Editing a minibinder against an AA1-like domain

A phenylalanine on a loop marks one side of this binding site, next to a sheet rich in isoleucine, leucine and alanine. The target is an AA1-like domain-containing protein from Hyphomicrobiales, possibly one domain of it, and the binder is a 71-residue minibinder. Every structure and every effect on binding described here comes from computation, not experiment.

Target sequence: MKLIASLLASTPLAAMPSLSVHAECRFSPFSFFPDRNDSVRVEVATDTNSFCDNSFREGPGYKFTKISVVSAPPHGIIATLGPMHYAYHALPNFKGTDQYTLKACAVVQGRHGCSTLTYVVTVQ

Starting binder: QKKSEEKEFEFEIGDAKIKVVPKDDKIVIVEVTFSDGTVIRAYIPKENDEKETLKKVFEKIVKEYEKRKKQ

The predicted pose of the binder on its target:
């Protein structure tokens, strides 16, 4: 359903286009290298109604083996879906800053290692 | 904490089995096992471990997983 188009055409709720823009999850661009055991920070923008998921990319000779939750978000839910998929959702009615830390382990060209990824989440 | 482990419980959403496992005094782990053997692990603040709250949250997660599997 095209809620956006309908509400824009008829609505005193001038915020609907903004709500549609803010209804999705956005990650800052980031890179990491498990075979170097690096640590990176990722900025995430989401809202209290969005399922904010991501998948790491694999390739030939580049296989993820495990995601571990190092630090759980106190104001949200972090779920892992196998070794390379995960999802964040803020708890109901929460708005503000949240944070979670994952450890992503992979074998890269035969070299095993784990990156630490800290996600700083702004929930609007 | 040992008391948290004593409150382990299970329920189902459709064909998915939901197992709630206390982790410590602040965190509960929720394991969702789908019929195809896929396991999702979610980490949730303990103050939100009430069964009806978990059912509401995990109905959304199970639905989202099933939608993505078809794509």
């Amino acid at each position: 359903m095209k809620l956006i188009a309908s509400l824009l055409a008829s609505t005193p709720l001038a915020a609907m286009p903004s709500l549609s823009v803010h209804a999705e999850c956005r990650f800052s661009p980031f890179s990491f290298f498990p075979d170097r055991n690096d640590s990176v920070r990722v900025e995430v923008a989401t809202d209290t109604n969005s399922f904010c998921d991501n998948s790491f990319r694999e390739g030939p000779g580049y296989k993820f083996t495990k995601i571990s939750v190092v630090s759980a978000p106190p104001h949200g839910i972090i779920a892992t879906l196998g070794p390379m998929h995960y999802a964040y959702h803020a708890l109901p009615n929460f708005k503000g800053t949240d944070q979670y830390t994952l450890k992503a382990c992979a074998v890269v060209q035969g070299r095993h290692g784990c990156s630490t990824l800290t996600y700083v989440v702004t929930v609007q | 904490q040992k008391k948290s482990e004593e409150k382990e419980f299970e329920f189902e959403i459709g064909d998915a089995k939901i197992k709630v496992v206390p982790k410590d005094d602040k965190i509960v782990i929720v394991e969702v096992t789908f019929s195809d053997g896929t396991v999702i692990r979610a980490y949730i603040p303990k103050e939100n471990d009430e069964k009806e709250t978990l059912k509401k949250v995990f109905e959304k997660i199970v639905k989202e997983y099933e939608k993505r599997k078809k794509q």

In the starting model, the binder's fourth strand pairs with a target strand through backbone hydrogen bonds, R41 to target T80 and Y43 to target I78. The binder's helix lies alongside, reaching target I77, F51 and D53. Each variant is made from the current lead, initially the starting design, and compared with it. Edited positions always belong to the binder.

1. What happens with Y43R in the fourth strand and K60R in the helix?

Result: Predicted binding is much weaker, and the lead is unchanged. Y43 packs against target V69, while K60 hydrogen-bonds to target H89 and the backbone of target N49. The variant cannot be placed reliably. Trading an aromatic ring for a charge beside a nonpolar residue is a plausible cause, but the two edits are not separated.

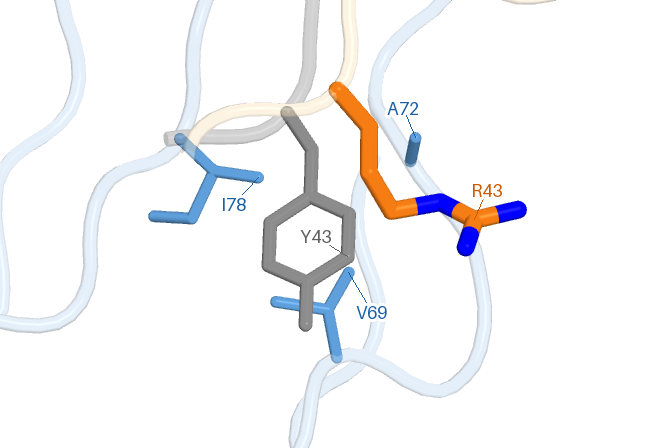
Y43R with target V69, A72 and I78; close-ups show the old side chain in gray, the new in orange and target residues in blue. Dashes in these pictures mark polar contacts in a single prediction; the discussion ignores those that don't recur across predictions.

2. How does the helix edit R68Q fare?

Result: It is predicted to be neutral and is not kept. R68 forms a salt bridge with target D53, whereas uncharged glutamine finds no lasting partner. The hydrogen bond from binder K60 to target H89 also disappears. Neither interaction seems essential here.

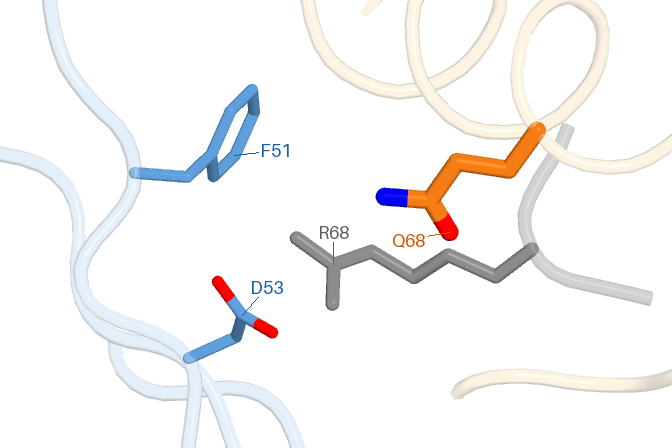
R68Q with target F51 and D53.

3. What follows from I40V and Y43L, both in the fourth strand?

Result: The pair is predicted to be strongly deleterious and is dropped. I40 rests on target L81 and Y43 on target V69, but the variant has no dependable bound position. Both replacements are nonpolar, so hydrophobicity alone appears insufficient. Leucine may be a poor substitute for a broad, flat ring, though I40V could contribute.

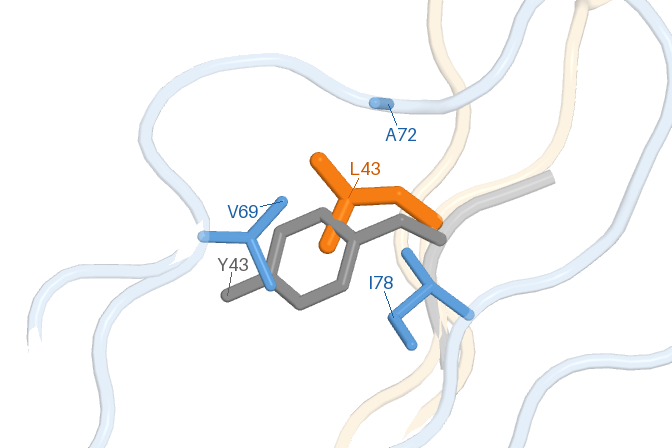
Y43L, laid onto the earlier design's pose, with target V69, A72 and I78.

4. What about I40V with I44V in the same strand?

Result: Predicted binding is stronger, and this variant becomes the current lead. Each side chain loses one carbon yet keeps its partner, V40 on target L81 and V44 on target I77. Valine suits strands and may let the surfaces fit more closely, although the unchanged contacts do not explain the gain. Tolerance of V40 here points to Y43L as the likelier problem in variant 3.

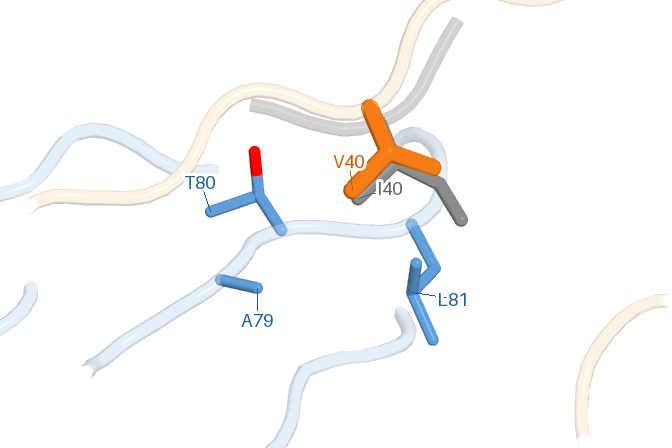
I40V with target A79, T80 and L81.

5. What does V57E do in the helix?

Result: The edit is predicted to be beneficial and joins the current lead. V57 lies against target I77, H89 and P92; glutamate keeps I77 and P92 but gives up the packing on H89. Its carbon stem can cover nonpolar surface while its charged tip reaches water, and it generally suits helices better than valine. These are possible reasons, since no new contact accounts for the gain.

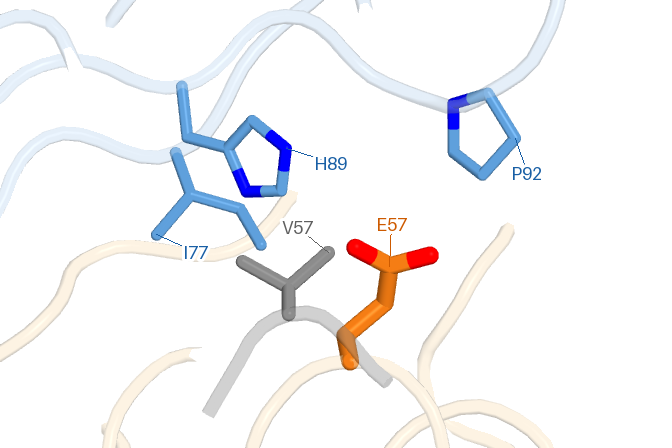
V57E with target I77, H89 and P92.

6. How do I27W in the third strand and R68E in the helix fare together?

Result: Predicted binding is far weaker, so neither is kept. W27 touches target A72, as isoleucine does, but E68 replaces the salt bridge to target D53 with a nearby like charge. The binder shifts, its T38 leaves target L81, and its E57 gains a hydrogen bond to target H89. Repulsion could explain why this differs from the neutral R68Q, though the bulky tryptophan may share responsibility.

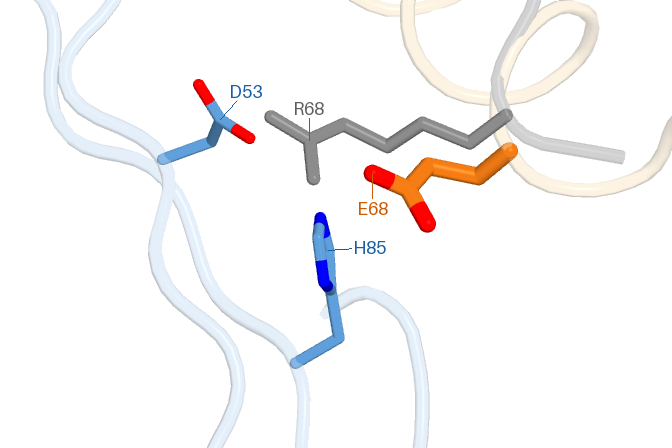
R68E with target D53 and H85, the old binder laid onto the new pose.

7. What is the effect of A42V in the fourth strand?

Result: This edit is predicted to be highly deleterious, and the lead stands. A42 sits against target A79. Valine touches both A79 and I77 on the target, while binder Y43 loses target A72. A branched side chain so close to the paired backbones probably disturbs their fit, despite the added contact.

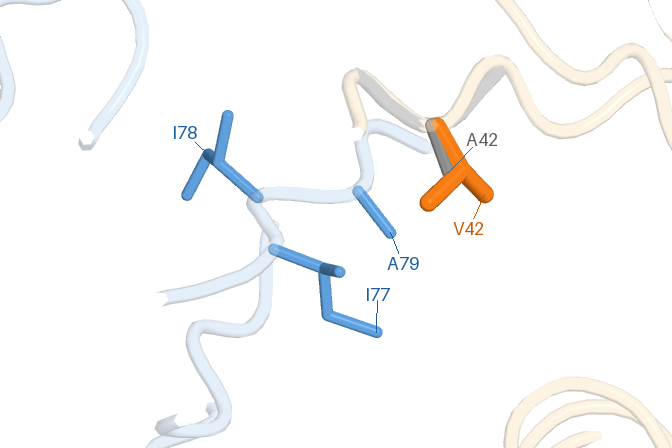
A42V with target I77, I78 and A79.

8. What comes of T38W and Y43R in the fourth strand?

Result: Predicted binding is again much weaker, and both edits are discarded. In the lead, T38 meets target L81 and Y43 covers target V69, A72 and I78. The variant yields no trustworthy complex. Sharing Y43R with variant 1 suggests that arginine suits this nonpolar patch poorly, but it is never tested alone.

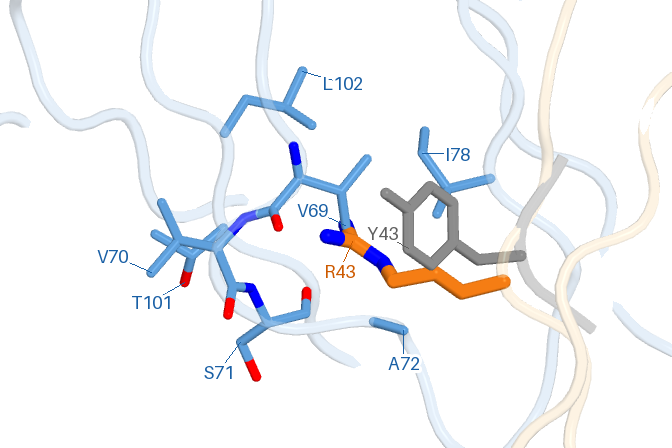
Y43R, laid onto the earlier design's pose, with target residues including V69, A72 and I78.

9. How does that strand respond to R41K and Y43F?

Result: The pair is predicted to be neutral and is not carried forward. K41 retains the hydrogen bond to target T80, which uses only backbone atoms. F43 loses target A72 but still packs on target V69 and I78 and keeps the backbone bond to I78. The tyrosine's ring seems to matter more than its hydroxyl.

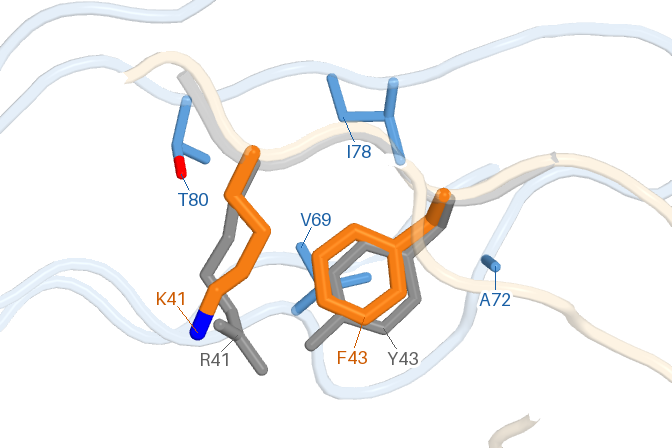
Y43F and R41K with target V69, A72, I78 and T80.

10. What happens when A42V accompanies the helix edit E57D?

Result: The combination is predicted to be strongly deleterious and is set aside. V42 again adds target I77 to its contact with A79. The shorter D57 leaves target I77 and P92 for L91. The binder moves, pulling its T38 and V40 off target L81. Since A42V alone carries a large predicted penalty, the effect of E57D remains unclear.

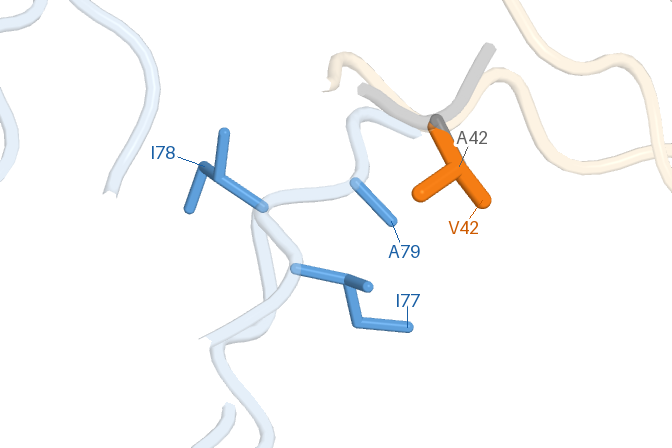
A42V with target I77, I78 and A79.

11. What does V44W do in the fourth strand?

Result: Predicted binding becomes far weaker, and valine stays. V44 packs on target I77, whereas the tryptophan variant has no convincing placement. Isoleucine and valine both fit here, so the large double ring probably exceeds the available space.

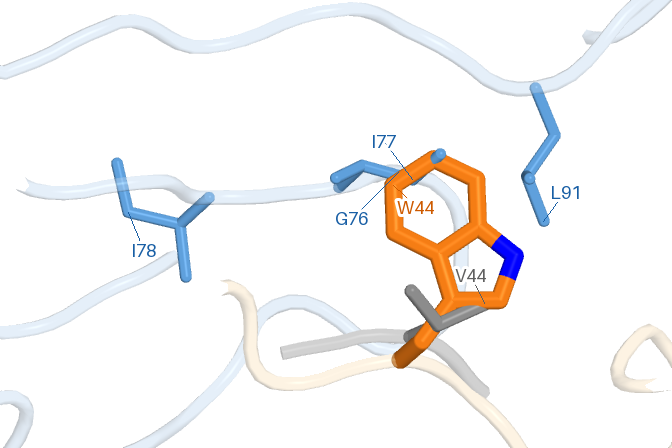
V44W, laid onto the earlier design's pose, with target G76, I77, I78 and L91.

12. How does K60Q in the helix compare?

Result: It is predicted to be deleterious, so lysine remains. Both side chains only graze target H89. Elsewhere, binder E57 gains a hydrogen bond to H89 and binder T38 loses target L81. Removing a positive charge may alter the local balance, but the contacts give no clear explanation.

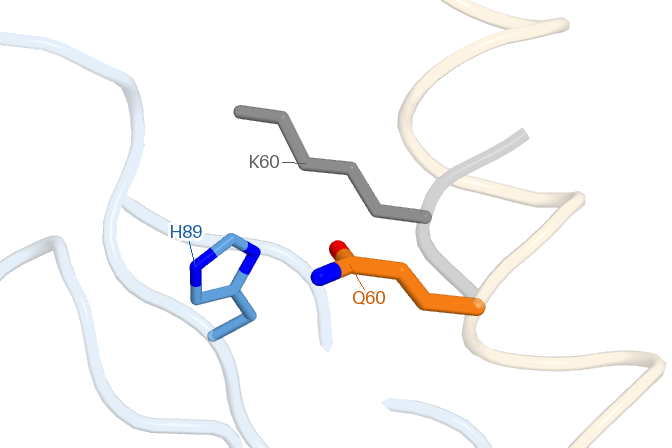
K60Q with target H89.

13. What is the outcome of A42L in the fourth strand?

Result: Predicted binding is weaker, and the edit is not adopted. Leucine gives up alanine's contact with target A79 and touches target I77 instead. It costs less than valine despite being larger, perhaps because it branches farther from the backbone and can turn aside. Alanine remains the best fit tested.

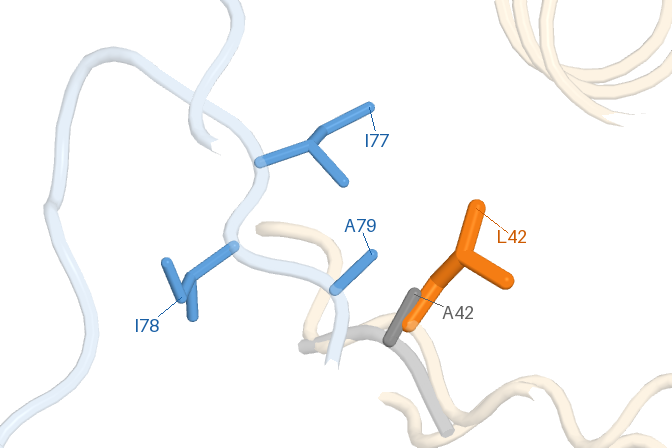
A42L with target I77, I78 and A79.

14. What follows from Y43W in the fourth strand and Y65F in the helix?

Result: Together they are predicted to be beneficial, giving a new current lead. W43 keeps the packing on target V69, A72 and I78 and the backbone bond to I78. Y65 touches only target L81, but F65 also reaches target F51, A79 and A87, and binder I61 gains target I77. Losing the hydroxyl may let ring 65 settle into this nonpolar patch, while tryptophan offers a broader face. Neither edit can be credited separately.

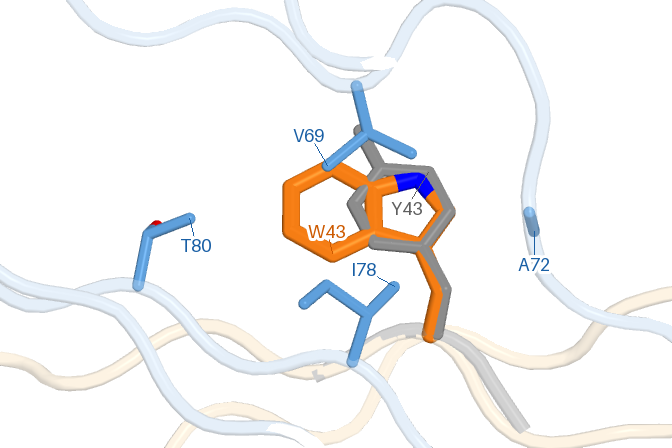
Y43W with target V69, A72, I78 and T80.

15. What about A16V in the second strand combined with A42V?

Result: Predicted binding is much weaker, leaving the lead as it is. Position 16 has no stable target contact with either side chain. V42 still meets target A79, but binder F58 loses target I77 and binder W43 picks up target T80. This agrees with variant 7, although an effect of A16V on the binder's fold cannot be excluded.

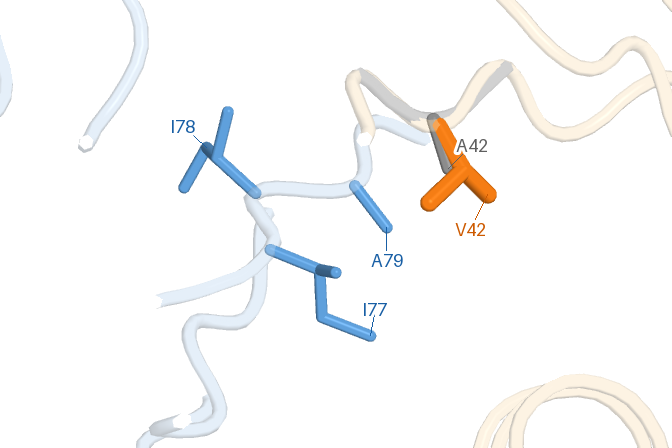
A42V with target I77, I78 and A79.

16. How do P45Y in the fourth strand and F65W in the helix perform?

Result: The pair is predicted to be deleterious and is not retained. Y45 gives up proline's contact with target L91, packs on target A72, P73 and P74, and hydrogen-bonds to the A72 backbone. Binder W43 meanwhile loses A72. W65 keeps target F51 and L81 but exchanges A79 and A87 for Y86. Either larger ring may spoil a closer fit.

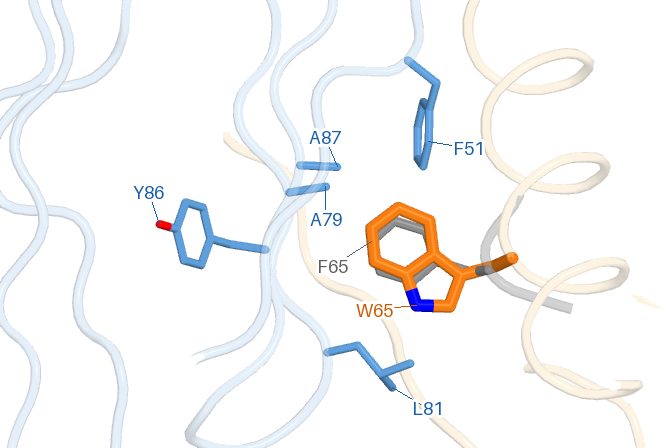
F65W with target F51, A79, L81, Y86 and A87.

17. What does the loop edit E47D do?

Result: Predicted binding is essentially unchanged, and E47 stays. Glutamate just brushes target P74, and the shorter aspartate has no persistent contact. Binder R68 gains a hydrogen bond to target H85, while binder F58 loses target I77. Position 47 appears peripheral.

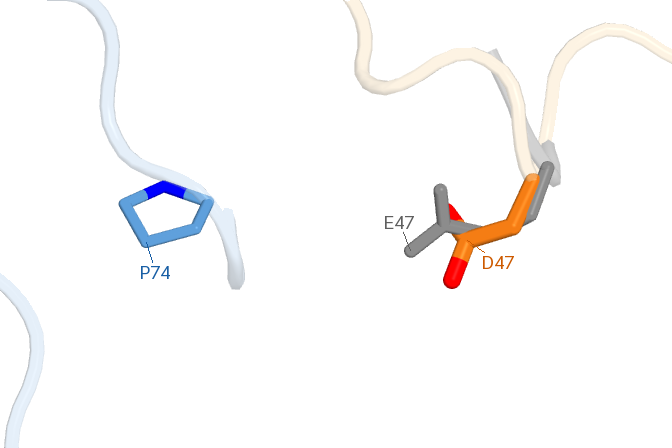
E47D with target P74.

18. What comes of W43A in the fourth strand with F58Y in the helix?

Result: These edits are predicted to be strongly deleterious and are dropped. W43 covers target V69, A72 and I78, and F58 touches target I77; the variant has no reliable bound arrangement. Alanine removes the ring, as in the other nonaromatic variants at 43, but a new hydroxyl near I77 could also be costly.

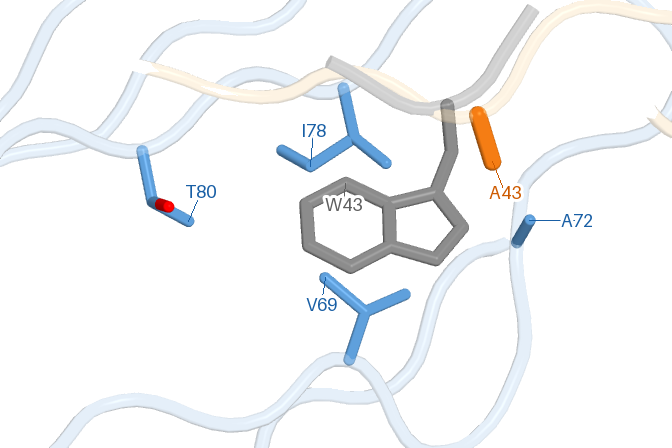
W43A, laid onto the earlier design's pose, with target V69, A72, I78 and T80.

The best design overall is variant 14, carrying I40V, Y43W, I44V, V57E and Y65F. Its predicted binding is far stronger than that of the starting design, and its interface is modelled with confidence.

Final binder: QKKSEEKEFEFEIGDAKIKVVPKDDKIVIVEVTFSDGTVVRAWVPKENDEKETLKKEFEKIVKEFEKRKKQ

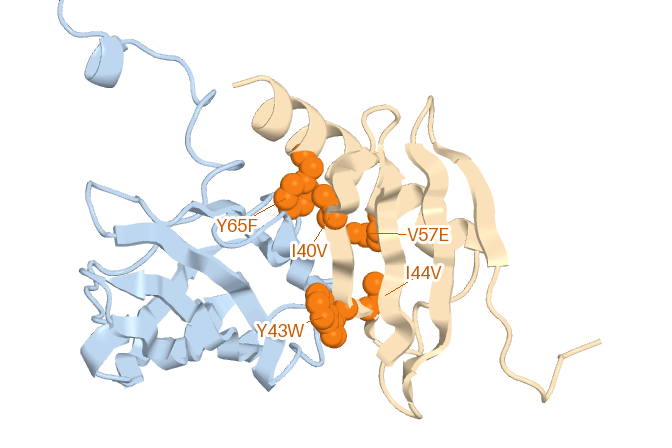
The final complex, with the target in pale blue, the binder in pale orange and side chains that differ from the start as orange spheres.

What does this target want from a binder? The predictions favor a strand that pairs through the backbones of positions 41 and 43 with target T80 and I78. Along it, they favor compact nonpolar side chains: valine at 40 against target L81, alanine at 42 against A79 and valine at 44 against I77. Position 43 appears to need an aromatic ring over target V69 and I78, with tryptophan in the best design.

On the helix, the predictions favor phenylalanine at 65 among target F51, A79, L81 and A87, supported by binder F58 and I61 on target I77. Glutamate at 57 and lysine at 60 are preferred near target H89, to which E57 hydrogen-bonds in the final model. Binder R68 pairs with target D53, although glutamine serves about as well.

The clearest predicted things to avoid are valine or leucine at 42 and tryptophan at 44. Evidence from paired edits also argues against a nonaromatic residue at 43, a negative charge at 68, and enlarging 45 and 65 together.